Engineer: The target is a nuclear transport factor 2 family protein from an Acidobacteriota bacterium.

Target sequence: MSRRATSARALLVVLLAGAAGGAAQEPSSAGAAADRAAEVLELERRIEAAVLRADTDFLDGVLASDFTYTHGDGWITGGAVLGVDHRAEWLASLSGRYSRREVDSQQVELHGDVAITMGRVRARSGGPPDEQRAFSFWYVRVYALRDGGWQYLSHRTVHGPVYED

Starting minibinder: MISEEADRILASMKASIRRAYEYFLELDERGADPLLLGRFAKAVIDSEDAYRQLYFLFDSEEFQEAVS

Here is the predicted structure of the unmutated complex.
Amino acid sequence: MSRRATSARALLVVLLAGAAGGAAQEPSSAGAAADRAAEVLELERRIEAAVLRADTDFLDGVLASDFTYTHGDGWITGGAVLGVDHRAEWLASLSGRYSRREVDSQQVELHGDVAITMGRVRARSGGPPDEQRAFSFWYVRVYALRDGGWQYLSHRTVHGPVYED
Amino acid sequence: MISEEADRILASMKASIRRAYEYFLELDERGADPLLLGRFAKAVIDSEDAYRQLYFLFDSEEFQEAVS
Repeated sequence: MSRRATSARALLVVLLAGAAGGAAQEPSSAGAAADRAAEVLELERRIEAAVLRADTDFLDGVLASDFTYTHGDGWITGGAVLGVDHRAEWLASLSGRYSRREVDSQQVELHGDVAITMGRVRARSGGPPDEQRAFSFWYVRVYALRDGGWQYLSHRTVHGPVYED
Repeated sequence: MISEEADRILASMKASIRRAYEYFLELDERGADPLLLGRFAKAVIDSEDAYRQLYFLFDSEEFQEAVS
């Protein structure tokens, strides 16, 4: 039996804001950046769990009002160019959509009040077991710090291969 | 005509993105370093987004009126 999927590896990319402070300053700017990145990754973990459960109440509370979800378009391989859900369309799509989702290889870039994450999802579609299909995708997500909280602003994807379960 | 040039730009971008995507899939299937794969995937995703932005810009009435 092959090993289970590799444990998620989160790479924390910390952008250090140069802080020329007086004597005895804490290394708070590096710690603050690490804390922000950890907040975003924790939010993303909660979002992933909520997507799998179709917890639209939680998701409604964390999505930006201008949230967009760009599906992994097959246009490179002949599919349609337009695969963007806005907020309401995306939330409505979640019930029964996935039977499994696993995230790994996460990375975070902090740019002031914007956070960009990358990662890989290995997923299985919902529905009757004989109709479920395994798939994968890599994503780029954007979070914006608004009104004192991180909001999920966008998700963009490129499809990956099918991995063995 | 500007629409012909727009078509050439989009076709050239699509061809380059397709080649990058094919290579990315090859590396992903070979089990390349996930951190490098993530950076490659982001470049492909950003390129697709740039293509989509230009696709819709070139198709917009605002752009067509501005350059007609």

Analyst: Every structure and binding outcome here is computed, and none has been measured.

Engineer: The first candidate combines D33E and E48D. The binder's loop residue Asp33 grazes target Arg9, and Glu48, in its second helix, rests against target Trp75 and Ile76. What happens?

Analyst: Predicted binding is about the same, so the starting design remains the current lead. Glu33 has no lasting contact. Asp48 touches and hydrogen-bonds to Trp75, but binder Lys14 loses its bond to that residue's backbone, so the changes may cancel.

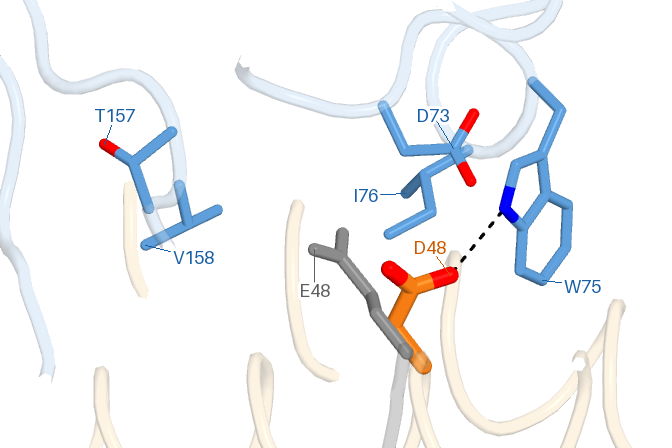
E48D near target Trp75, Ile76 and Thr157, with the old side chain gray, the new one orange and target residues blue. Only one of the repeated predictions is pictured each time, with dashes for its possible hydrogen bonds; the description keeps to bonds found in a majority of the models.

Engineer: What about D28E with E48Q? Asp28, in the binder's first helix, forms a salt bridge with target Arg120, hydrogen-bonds to Trp138 and Tyr163, and touches Pro161.

Analyst: The pair is predicted to improve binding and becomes the current lead. Glu28 keeps those contacts and also lies against Trp138. Gln48 touches Trp75 and hydrogen-bonds to it and to the backbone of target Thr157. Glutamine can donate hydrogen bonds that glutamate cannot, which may help, though neither swap can be credited alone.

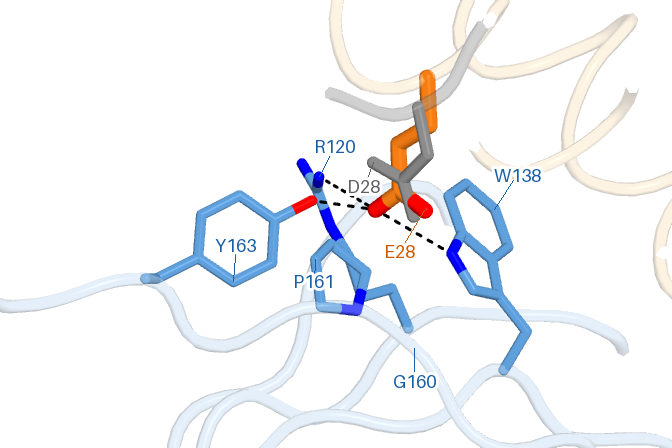
D28E with target Arg120, Trp138, Pro161 and Tyr163.

Engineer: And Y55L? Tyr55, in the second helix, leans on target Val81.

Analyst: The calculation shows no real preference, and the lead keeps tyrosine. Leu55 makes no consistent contact, suggesting that the touch on Val81 contributes little.

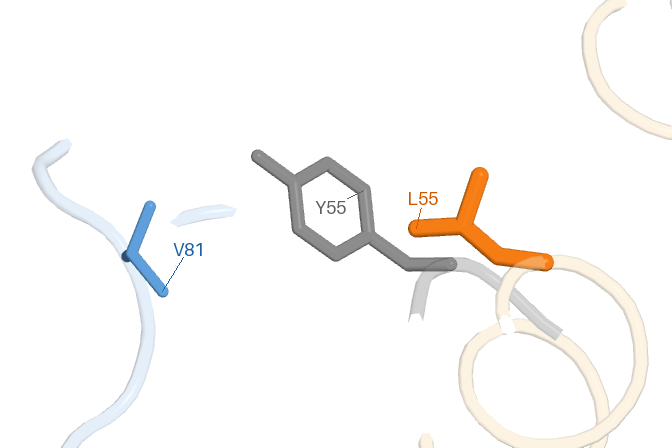
Y55L beside target Val81.

Engineer: K14A shortens a first-helix lysine that lies against target Trp75 and Ile76 and hydrogen-bonds to the Trp75 backbone. Does that matter?

Analyst: Predicted binding hardly moves, and Lys14 stays. Alanine only brushes Trp75, and binder Tyr21 loses touch with Ile76. The lysine's contacts appear dispensable.

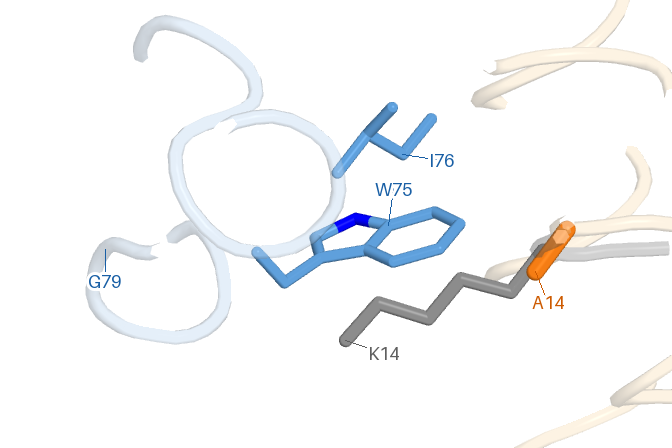
K14A near target Trp75, Ile76 and Gly79.

Engineer: How about L35I with A41E, both in the second helix? Leu35 touches target Gln107 and hydrogen-bonds to it through its own backbone. Ala41 sits against target Trp138.

Analyst: This candidate is predicted to bind far worse and is dropped. The model cannot place it reliably, so its contacts are unknown. Glutamate may force bulk and charge into a snug spot, although the branching of isoleucine could also contribute.

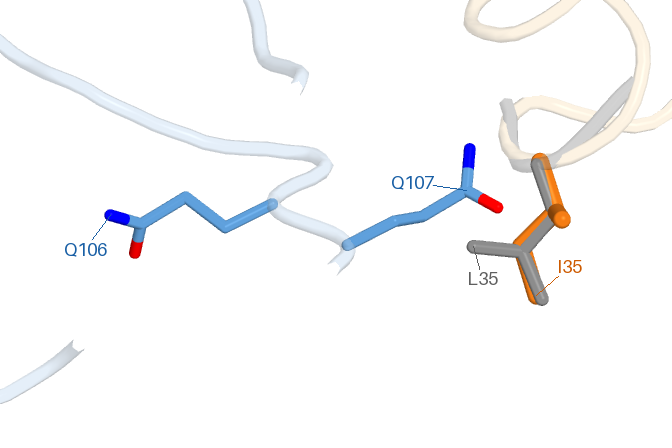
L35I near target Gln106 and Gln107, with the variant laid onto the earlier design's pose.

Engineer: The binder's Phe24 and Leu37, one in each helix, also press on target Trp138. What do F24Y and L37H do?

Analyst: They are strongly disfavored by the calculation, and the lead stands. No trustworthy binding position emerges. Both add polar groups beside the tryptophan ring, where shedding water may be costly, but either could be responsible.

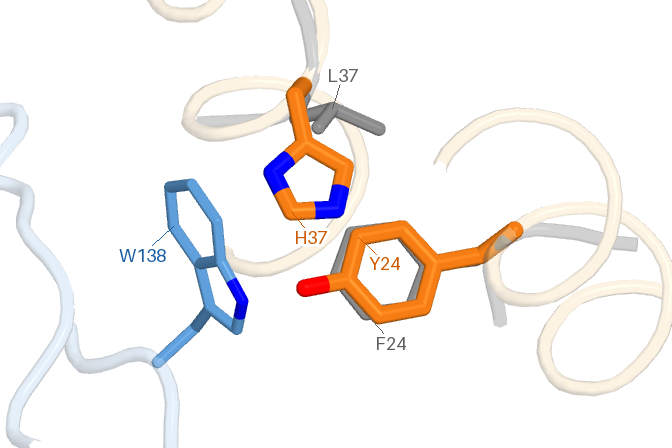
F24Y and L37H beside target Trp138, with the variant overlaid on the earlier pose.

Engineer: Suppose A41E comes with P34N. Pro34, early in the second helix, only skims target Ser105 and Trp138.

Analyst: That is a much poorer predicted binder, with no dependable placement, and it is discarded. Glu41 is common to this candidate and the Ile35 one, making it the likelier cause, though losing the rigid proline might matter too.

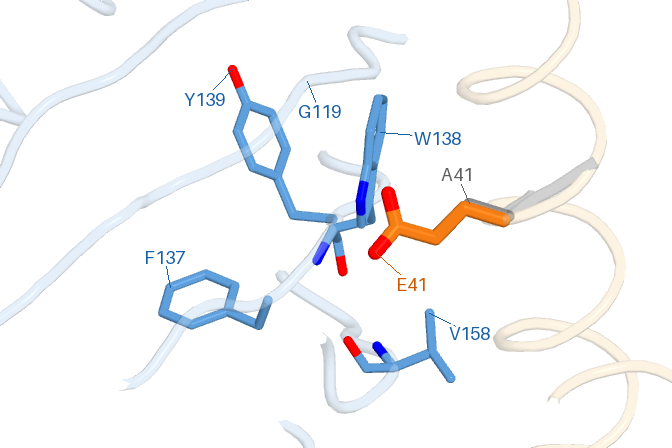
A41E near target Trp138, Tyr139 and Val158, with the variant superimposed on the earlier pose.

Engineer: R52E reverses a charge in the second helix. In the current lead, Arg52 hydrogen-bonds to the backbone of target Leu82.

Analyst: The prediction is essentially unchanged, so arginine remains. Glu52 rests on target Val81 instead. This position seems to accept either charge.

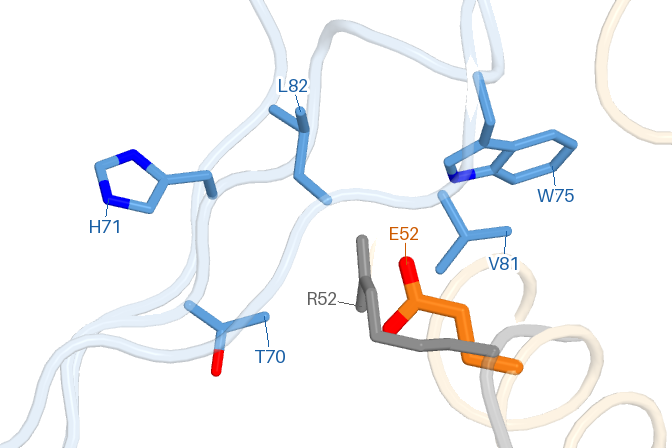
R52E near target Val81 and Leu82.

Engineer: What of D49E with Y51P in the same helix? Asp49 just reaches target Arg156, and Tyr51 lies on target Trp75.

Analyst: They are predicted to bind about as well as the lead and are not kept. The longer Glu49 lies against Arg156 and forms a salt bridge, while Pro51 still touches Trp75. Binder Tyr55 picks up Trp75, Gln48 trades it for target Asp73, and Tyr21 leaves Ile76. Proline tends to strain helices, which might offset the salt bridge.

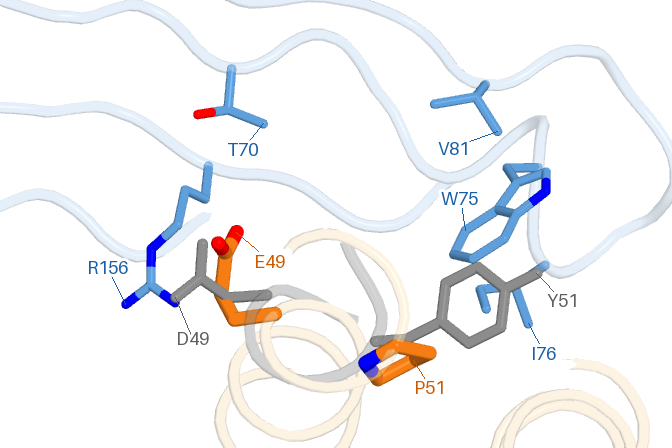
D49E and Y51P with target Trp75, Val81 and Arg156.

Engineer: And F24L alone, replacing the first-helix ring that meets target Trp138?

Analyst: It is predicted to bind better and joins the current lead. Leu24 only grazes target Val158, while binder Leu35 gains contact with target Ser105. These contacts don't readily explain the gain. Perhaps a smaller nonpolar side chain lets the helices settle more comfortably.

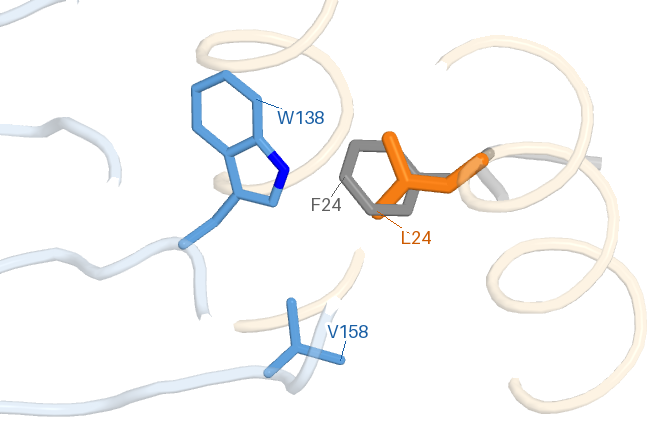
F24L between target Trp138 and Val158.

Engineer: How does K14F fare? In this lead, binder Lys14 makes only glancing contact with target Trp75, Gly78 and Gly79.

Analyst: Predicted binding stays level, and the swap is left out. Phe14 lies against Trp75, while binder Tyr21 stops pressing on target His159. Lysine, alanine and phenylalanine all appear acceptable here.

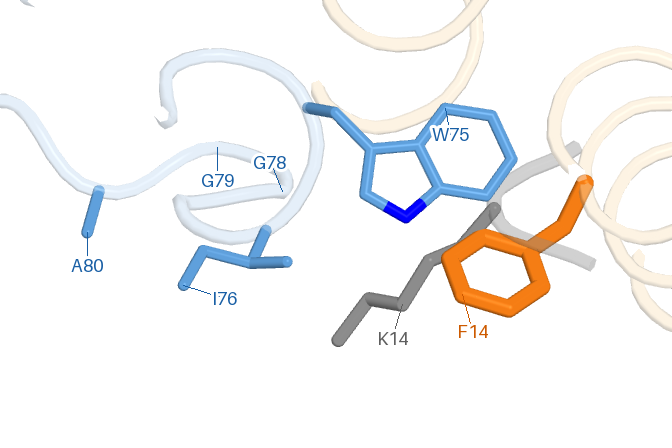
K14F near target Trp75, Gly78 and Gly79.

Engineer: What about A41F by itself, where the binder's alanine meets target Trp138?

Analyst: It is predicted to impair binding severely, so Ala41 stays. The model finds no convincing arrangement for the complex. Phenylalanine is uncharged, so size alone seems enough to cause trouble, which also fits the glutamate candidates. There is probably room for little more than a methyl group.

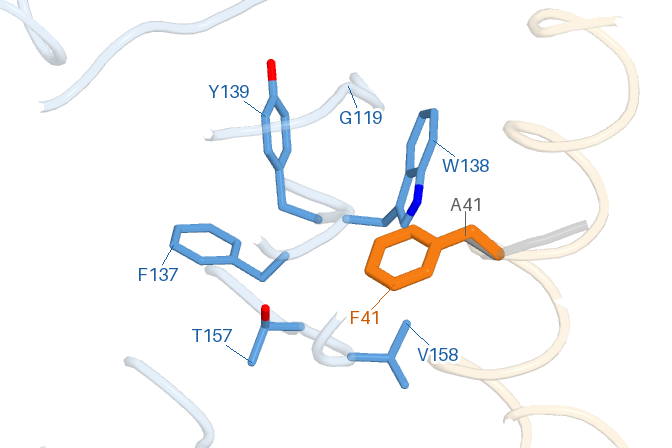
A41F near target Trp138, Tyr139 and Val158, with the variant set onto the earlier pose.

Engineer: Consider E28M with I45D. Binder Glu28 pairs with target Arg120, hydrogen-bonds to Trp138 and Tyr163, and touches Trp138 and Pro161. Ile45, in the second helix, nestles among target Tyr139, Val140, Arg156, Thr157 and Val158.

Analyst: The calculation heavily disfavors this pair, and it is set aside without a credible binding position. Methionine cannot reproduce the glutamate's polar bonds, and aspartate would probably bury a charge against nonpolar strand surface. Either could account for the loss.

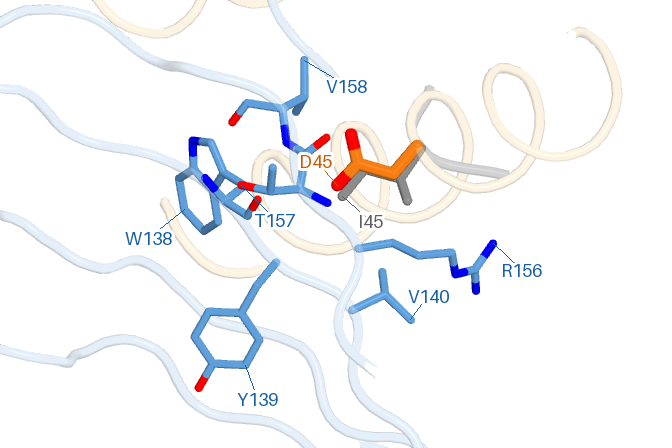
I45D among target Tyr139, Val140, Arg156, Thr157 and Val158, with the variant laid onto the earlier pose.

Engineer: What do A6S and L35F do? Ala6, in the first helix, has no regular target contact. Leu35 touches target Ser105 and Gln107, with its backbone hydrogen-bonded to Gln107.

Analyst: This is a better predicted binder, and both swaps enter the current lead. Ser6 stays off the target, and Phe35 keeps the leucine's contacts. Binder Leu24 and Leu25 now meet target Trp138, and Lys14 regains its bond to the Trp75 backbone. Meanwhile Leu25 leaves target Gly160, and Glu28 loses its hydrogen bond to Trp138. The larger ring may reseat the binder, though its effect isn't separated from the serine's.

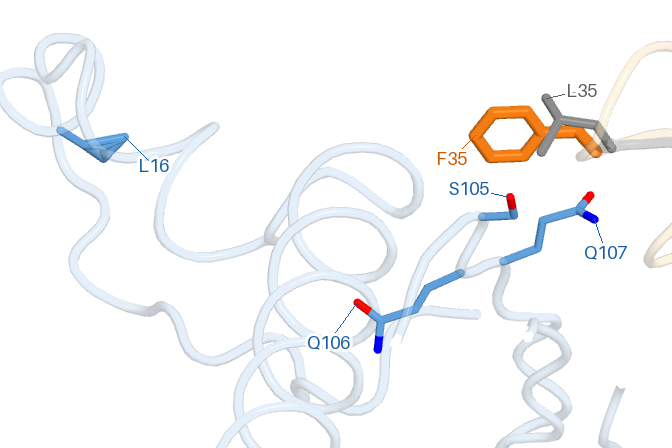
L35F beside target Ser105, Gln106 and Gln107.

Engineer: And L24F with Q48A? Binder Leu24 now rests on target Trp138, while Gln48 touches target Ile76 and hydrogen-bonds to the Thr157 backbone.

Analyst: The pair is predicted to bind much worse and is not adopted. The binder shifts, with Phe24 on Trp138 and Ala48 on Trp75. Its Lys14 and Ile17 lose Ile76, and Leu25 loses Trp138. Alanine cannot make the glutamine's hydrogen bond, which may have helped hold the binder in place. The swap also accompanies the undoing of a favored change at 24, so both may contribute.

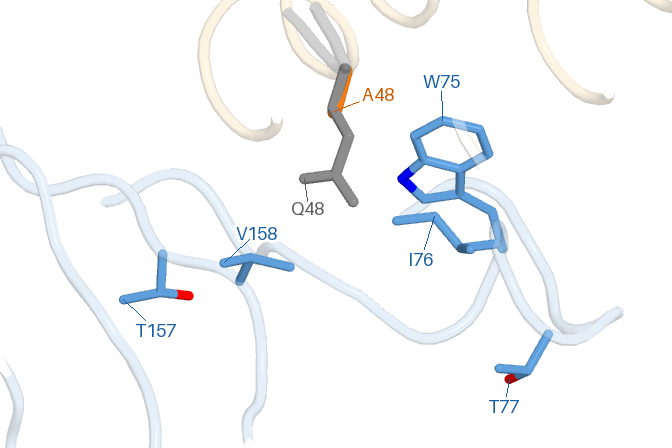
Q48A near target Trp75, Ile76 and Thr157.

Engineer: How about I2R with R18K? Ile2, in the binder's opening loop, has no persistent contact. Arg18, in the first helix, leans on target Ile76.

Analyst: Predicted binding is much the same, and the lead is unchanged. Arg2 finds no steady partner, and Lys18 only brushes Ile76, so that contact may count for little.

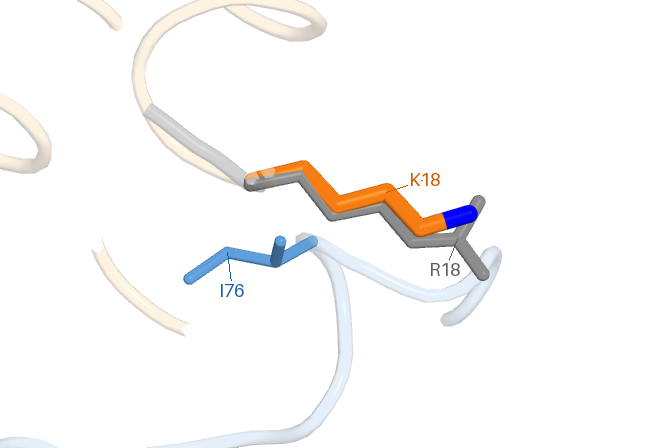
R18K beside target Ile76.

Engineer: What if I2R comes with A15G? Ala15, in the first helix, also makes no sustained contact with the target.

Analyst: The calculation is indifferent, and neither is carried forward. Both new residues stay clear of the interface. Glycine can loosen a helix, but no such cost is apparent here.

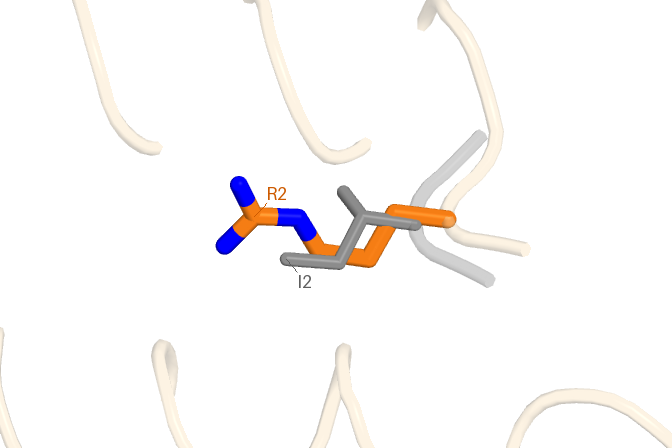
I2R, with the old binder laid onto the new pose and no target residue close enough to draw.

Engineer: Take A41F with F56W. Binder Ala41 faces target Trp138, and Phe56, further along the second helix, touches target Val81.

Analyst: This is a far poorer predicted binder, with no reliable placement, so the lead holds. Phe41 has a similar effect alone, presumably through crowding. Trp56 doesn't rescue it, and its own effect is unknown.

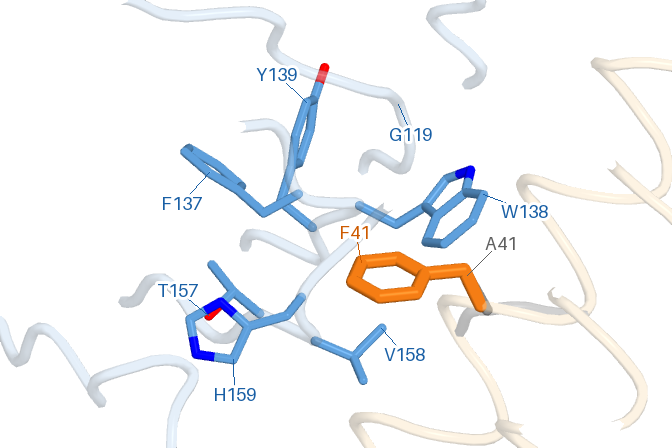
A41F near target Trp138, Val158 and His159, with the variant overlaid on the earlier pose.

Engineer: And R18K alone, at the binder's contact with target Ile76?

Analyst: It is predicted to leave binding about where it is, and Arg18 stays. Lys18 rests on Ile76 too, probably because both side chains offer a long carbon stem.

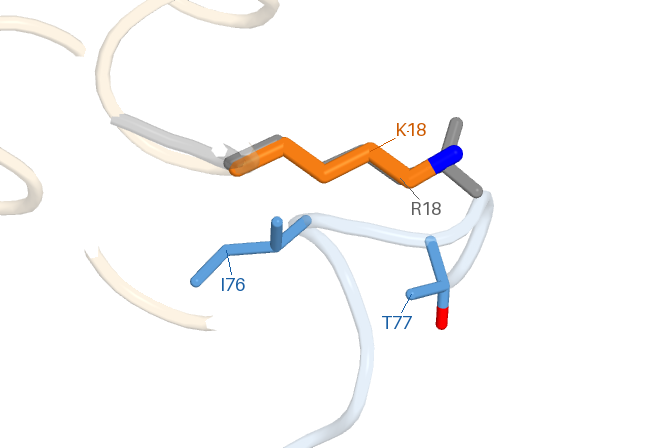
R18K with target Ile76 and Thr77.

Engineer: Which design comes out best overall?

Analyst: The current lead, carrying A6S, F24L, D28E, L35F and E48Q. It is predicted to bind far better than the start, with a confidently modelled interface.

Final sequence: MISEESDRILASMKASIRRAYEYLLELEERGADPFLLGRFAKAVIDSQDAYRQLYFLFDSEEFQEAVS

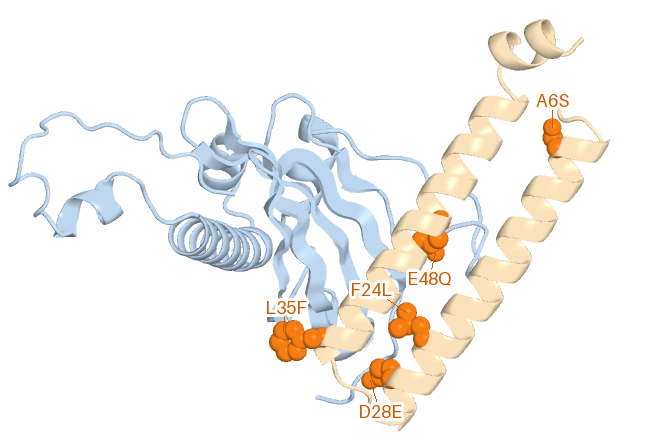
The final complex, with the target pale blue, the binder pale orange and side chains that differ from the start as orange spheres.

Engineer: What does this target want from a binder?

Analyst: The predictions favor close, mostly nonpolar packing around target Trp138, supplied by binder positions 24, 25, 37 and 41. Leucine is preferred to phenylalanine at 24, and a small alanine at 41. Nearby, binder Ile45 covers the strands around target Val140 and Val158, helped by Tyr21 on Val158 and Lys42 on Met118 and Val140.

Around that center, the favored design has Glu28 hydrogen-bonded to target Tyr163, Gln48 bonded to the Thr157 backbone, and a broad nonpolar Phe35 against Ser105 and Gln107. Each arrives with another swap, so their individual value is less certain. Binder positions 14, 18, 52 and 55 tolerate the substitutions tried, and added contacts there bring no predicted gain.

The clearest thing to avoid is bulk at binder position 41. On the evidence of paired swaps, the predictions also argue against charge at 41 or 45, polar groups at 24 and 37, and stripping the hydrogen-bonding side chains from 28 or 48.